The target is an antibiotic transport system ATP-binding protein from Vibrio cholerae.

Target sequence: MFDLSAQGTTILVTTHYMDEAERCHRLAIMEAGEIRADDEPEKLMQQMGVNVVEIKAPALRSLKEQLLNFSQVRSAAQLGIRLRVLVHRDVIDPILWLRHTFPQLAAAELTLARPSLEDVFVTVTGKGRQ

Starting binder sequence: QERLEDLLLDDDAFAIAMAGGEFRSEPPLYTREELEELARAHAPFAEAIARRFRERGYRASFSIEYGEAPRVSDGKIAVYPRAIIVIR

All structures and binding effects described here were predicted by computation, not measured in a laboratory.

## Mutant 1

The binder edits E2→R + R82→Y were predicted to be a regression from the parent sequence, here the starting binder. E2 had made a backbone hydrogen bond with target I35 and lain near the like-charged target D38, while R82 had packed on target V13 and formed a salt bridge with target E20. The mutant could not be placed reliably. Losing the salt bridge may have outweighed any relief of repulsion.

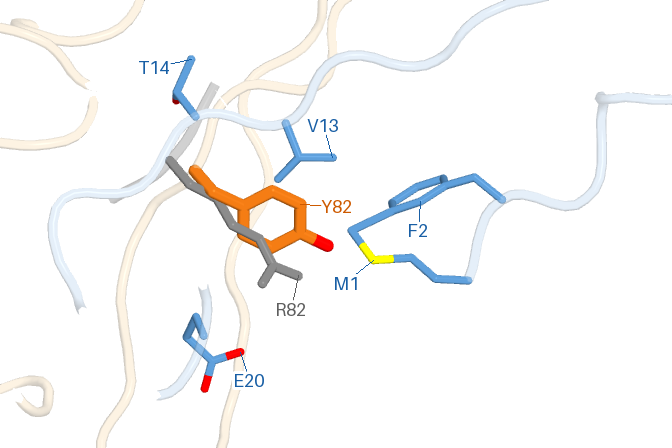
R82→Y near target V13 and E20, with the old side chain gray, the new one orange and target residues blue. Throughout, dashed lines are the polar contacts of just the one model drawn; the text counts only contacts that most of the models share.

## Mutant 2

On computation, Q1→D + E22→S looked like a downgrade. Both were loop residues, Q1 only grazing target E34 and E22 grazing target H16. No dependable binding arrangement emerged, and such marginal contacts did not explain the loss.

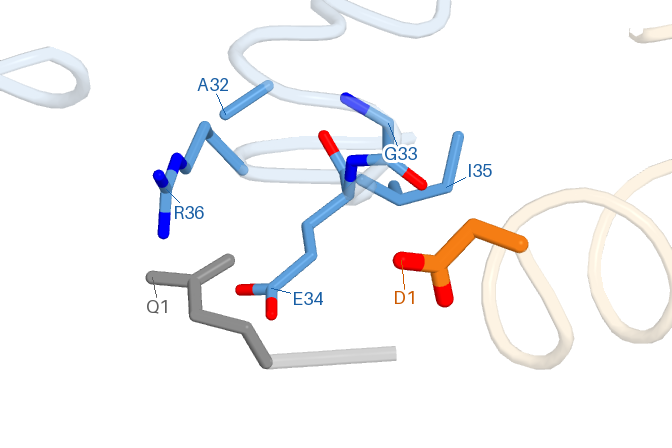
Q1→D, laid onto the parent's pose, near target E34, I35 and R36.

## Mutant 3

For the I16→P + E26→Q mutant, predicted affinity declined sharply. I16, in the binder's first strand, had lightly touched target L12, V13 and A28, and loop residue E26 had brushed target Y17. The mutant's position on the target was uncertain. Proline lacks an amide hydrogen and restricts the backbone, so it may have disrupted the strand.

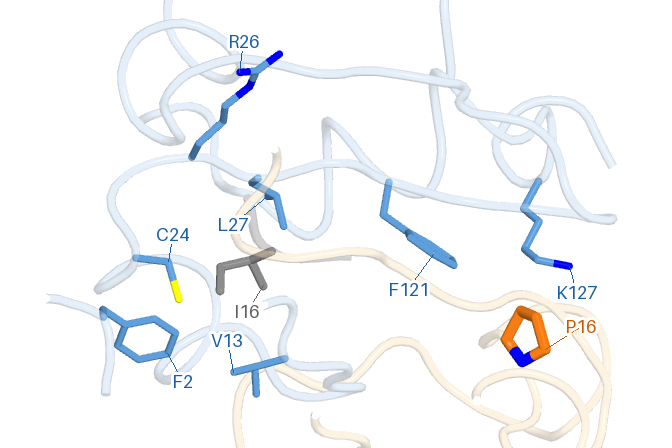
I16→P, laid onto the parent's pose, with target V13, C24, R26 and L27.

## Mutant 4

Predicted binding after I85→F was on par with that of the parent sequence. In the third strand, phenylalanine kept isoleucine's backbone hydrogen bond and packing with target L12 and also reached target T14, which binder F45 no longer touched. The larger ring seemed to trade one contact for another, and the edit was not kept.

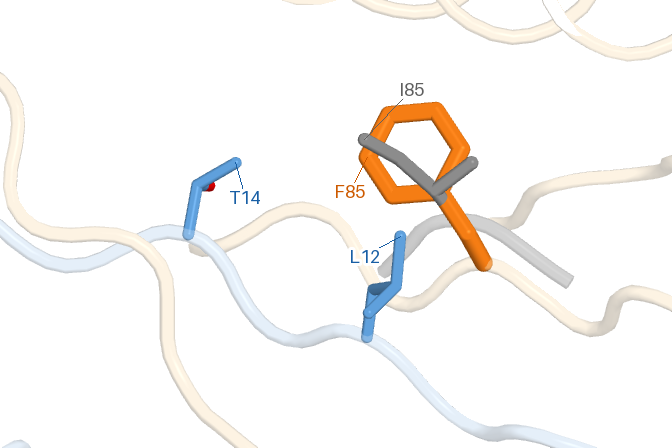
I85→F beside target L12 and T14.

## Mutant 5

Modelled binding with A13→P improved. Alanine, in the loop just before the first strand, had made no lasting contact. Proline packed on target I11, and its backbone hydrogen-bonded to target H25. Its rigid ring may have held the loop in a shape suited to entering the strand. This mutant became the parent sequence.

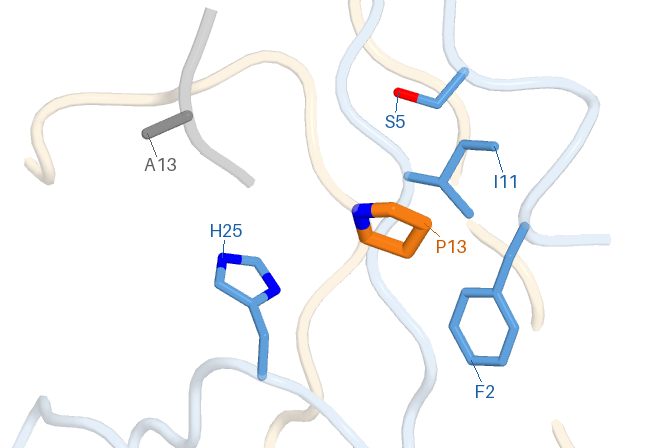
A13→P, with the old binder laid onto the new pose, near target I11 and H25.

## Mutant 6

The predicted effect of F14→K + I16→V on binding was strongly detrimental. F14 had packed on target T10, L12, R26 and A28, and I16 on target L12. Their backbones had paired with target I11, V13 and T15. The mutant found no well-defined placement. Both edits probably weakened the nonpolar cover over target L12, and lysine also brought a positive charge near target R26.

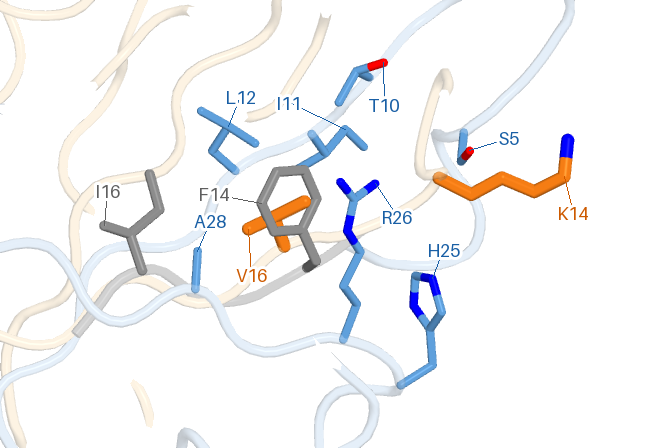
F14→K + I16→V, laid onto the parent's pose, near target T10, L12, R26 and A28.

## Mutant 7

F14→Y + R24→Y was predicted to be an improvement on the parent sequence. Y14 kept the backbone bonds to target I11 and V13 and the packing on L12 and R26, though not on T10 or A28. In the loop, Y24 kept arginine's backbone bonds to target H16 and M18 and its packing on Y17, and added packing on H16. Binder A69 and R82 gained packing on target Y17 and E20, respectively.

A ring at position 24 plausibly suited the target's neighboring histidine and tyrosine, but neither edit was tested alone. Both were carried forward.

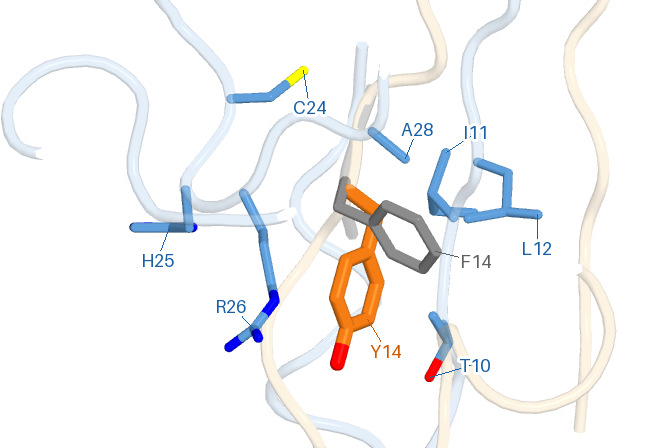
F14→Y among target I11, L12 and R26.

## Mutant 8

L8→V + Y14→K looked like a downgrade in the predictions. V8 gained a backbone hydrogen bond to target R26, where leucine had made no stable contact. K14, however, lost the packing on target L12 and R26 and the backbone bond to V13, keeping the bond to I11 and resting against H25. Together with mutant 6, this suggested that an aromatic ring anchored the strand better than lysine.

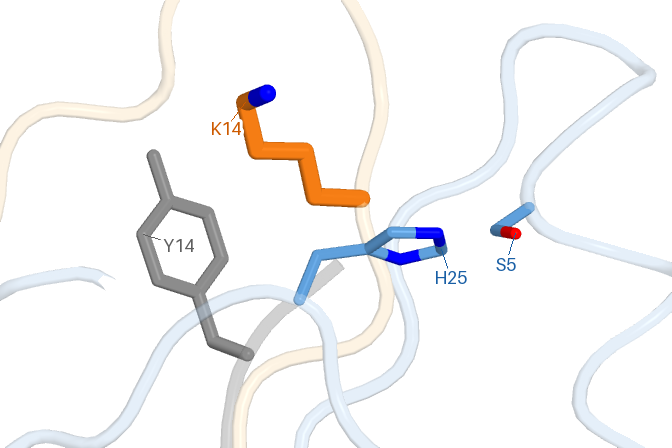
Y14→K, with the old binder laid onto the new pose, near target S5 and H25.

## Mutant 9

For the E2→T + I16→V mutant, computed affinity declined. T2 removed the like charge near target D38 but lost the backbone bond to target I35. V16 kept its backbone pairing and its contact with target T14, but packed on target M30 in place of L12. Either loss could have mattered, and valine may simply have been too short to reach L12.

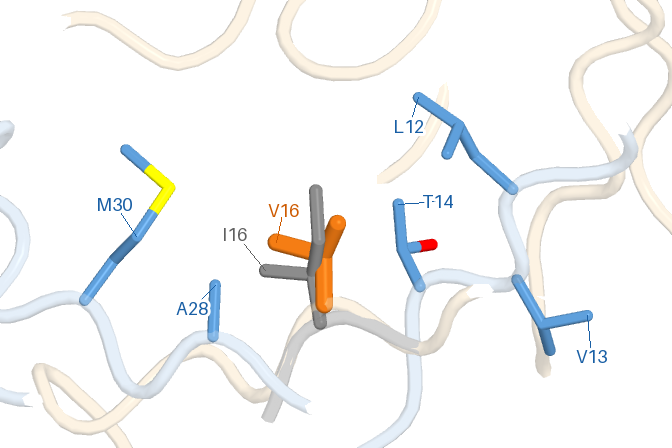
I16→V among target L12, T14 and M30.

## Mutant 10

Predicted binding after I85→P was far worse than that of the parent sequence. Isoleucine had packed on target L12 and paired with its backbone, whereas the mutant had no reliable placement. Since phenylalanine had been tolerated here, the likely cause was proline's inability to donate a backbone hydrogen bond and continue the strand.

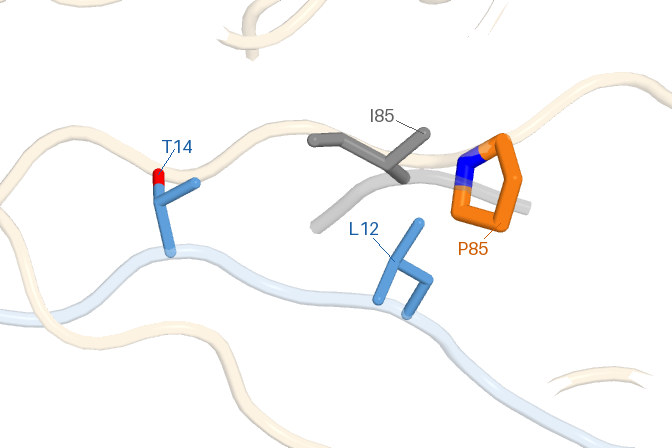
I85→P beside target L12 and T14.

## Mutant 11

Modelled binding with A15→V + F23→M worsened. In the first strand, A15 had packed on target A21 and C24 and paired with the backbone of R26 and A28. V15 lost target A21 and A28 and shifted toward H25, suggesting that the branched side chain did not fit. In the loop, M23 kept phenylalanine's contacts with target H16, M18 and F121 but exchanged A21 and L117 for T15 and Y17. The two effects could not be separated.

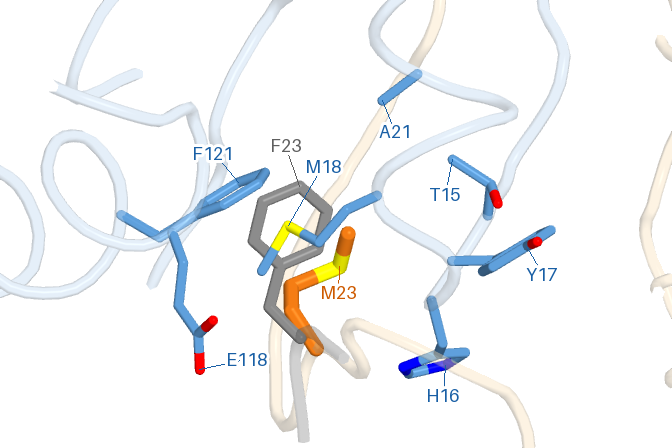
F23→M among target H16, Y17, M18 and F121.

## Mutant 12

The computed effect of P13→R + F23→V on binding was highly detrimental. R13 lost proline's backbone bond to target H25 and only skimmed the surface. V23 touched just target F121 and V122, while binder Y24 lost its backbone bond to target H16 and reached target A77, L79 and R84. These distant contacts suggested that the binder had shifted, perhaps because it lacked the proline that helped in mutant 5.

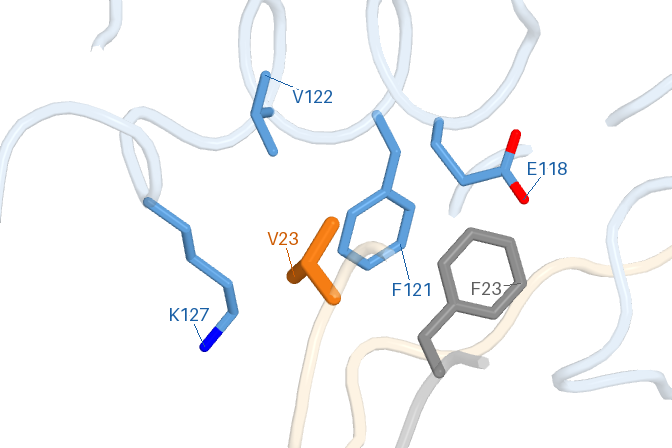
F23→V, with the old binder laid onto the new pose, near target F121 and V122.

## Mutant 13

M18→F + I85→Q was predicted to be a large regression from the parent sequence. Binder M18 had packed on target T14 and H16 and paired with the backbone of T15, while I85 had lain on target L12. No trustworthy complex was obtained. A rigid ring may have crowded the first site, or polar glutamine may have suited the leucine poorly.

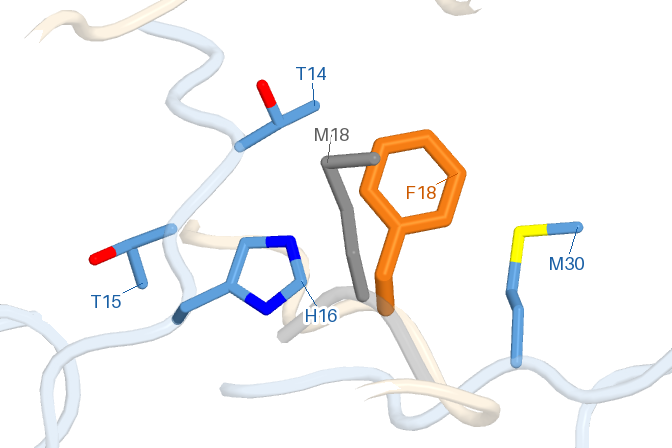
M18→F near target T14, T15, H16 and M30.

## Mutant 14

When modelled, Q1→R + Y24→R looked like a severe downgrade. R1 lost glutamine's hydrogen bond to target R36, which carries the same charge as the new residue. R24 kept its backbone bonds and its contact with target Y17 but no longer packed on target H16. The A69 and R82 packing gained in mutant 7 also disappeared. This supported tyrosine at position 24, although the terminal edit may have contributed.

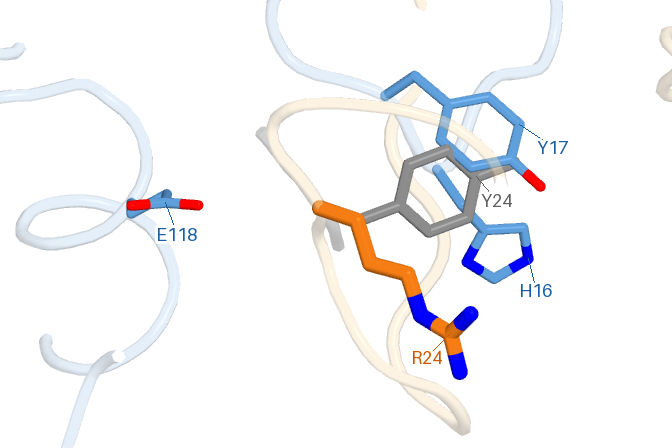
Y24→R beside target H16, Y17 and E118.

## Mutant 15

For the L8→V + F23→A mutant, predicted affinity improved. Neither leucine nor valine at position 8 made a lasting contact. A23 kept target M18 and F121 but gave up H16, A21 and L117. Meanwhile binder A15 gained packing on target L27, and binder A17 on target F121.

Removing the ring may have let the first strand settle closer. Methionine and valine at position 23 had appeared only alongside other edits, so they established no trend with size, and a role for V8 could not be excluded. Both edits entered the parent sequence.

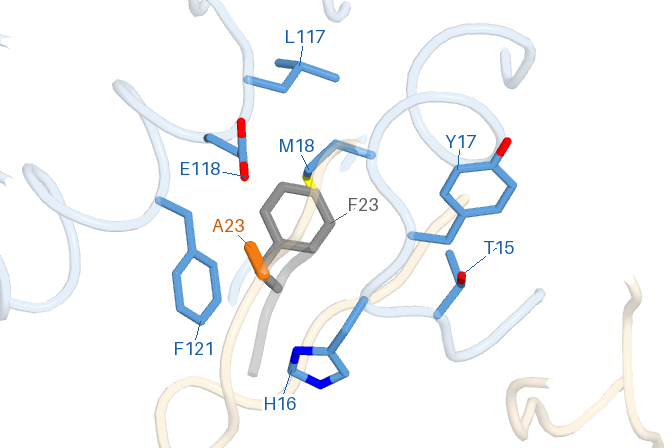
F23→A among target H16, M18, L117 and F121.

## Mutant 16

Predicted binding after A17→I + I49→L was much worse than that of the parent sequence. I17 kept alanine's backbone bonds to target A28 and M30 and its packing on F121, and added target M18, A21 and I29. In the binder's helix, L49 packed on target L12, which isoleucine had only grazed. The added contacts did not explain the decline, though crowding at position 17 was possible.

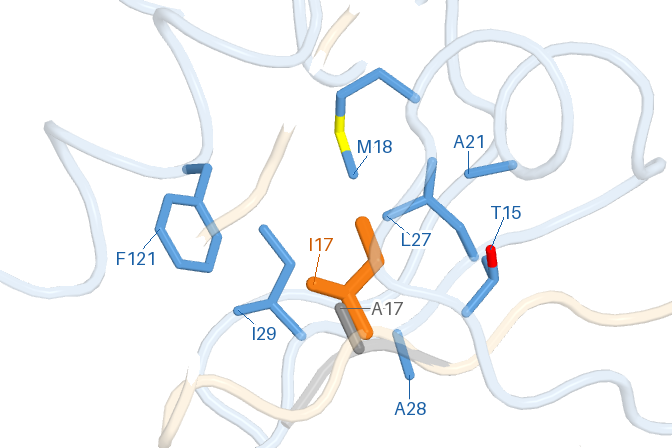
A17→I among target M18, A21, I29 and F121.

## The final design and the target's preferences

Mutant 15 was the best design, carrying L8→V + A13→P + F14→Y + F23→A + R24→Y. It had a confidently modelled interface and was predicted to bind far better than the starting binder.

Final binder sequence: QERLEDLVLDDDPYAIAMAGGEAYSEPPLYTREELEELARAHAPFAEAIARRFRERGYRASFSIEYGEAPRVSDGKIAVYPRAIIVIR

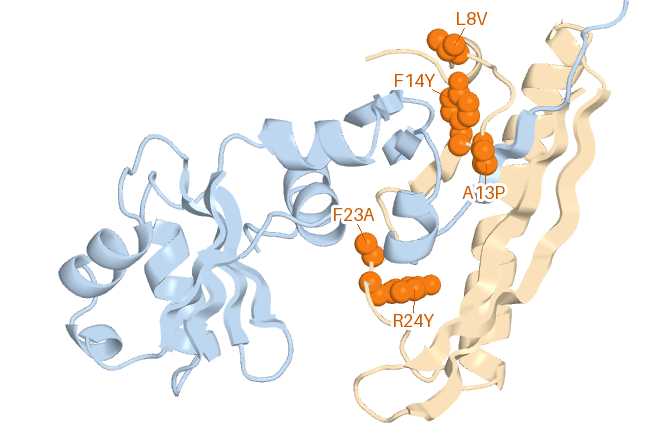
The final complex, with the target pale blue, the binder pale orange and side chains that differ from the start shown as orange spheres.

The predictions favored a binder built on backbone pairing. Binder residues 14 to 17 ran between the target segments I11 to T15 and R26 to M30, while binder A83, I85 and I87 paired with target T14, L12 and T10. Target L12 appeared to prefer nonpolar cover: an aromatic ring at binder position 14, isoleucine at 16, and isoleucine or phenylalanine at 85.

Proline at binder position 13 was the only edit predicted to help on its own. The remaining preferences came from paired edits and were less certain: alanine at 15, 17 and 23, methionine at 18, tyrosine at 24 against target H16 and Y17, and arginine at 82 opposite target E20.

The predictions argued against proline within the paired strands, lysine at 14, glutamine at 85 and larger side chains at 15 or 17. Preserving the strand pairing appeared to matter more than adding side-chain contacts.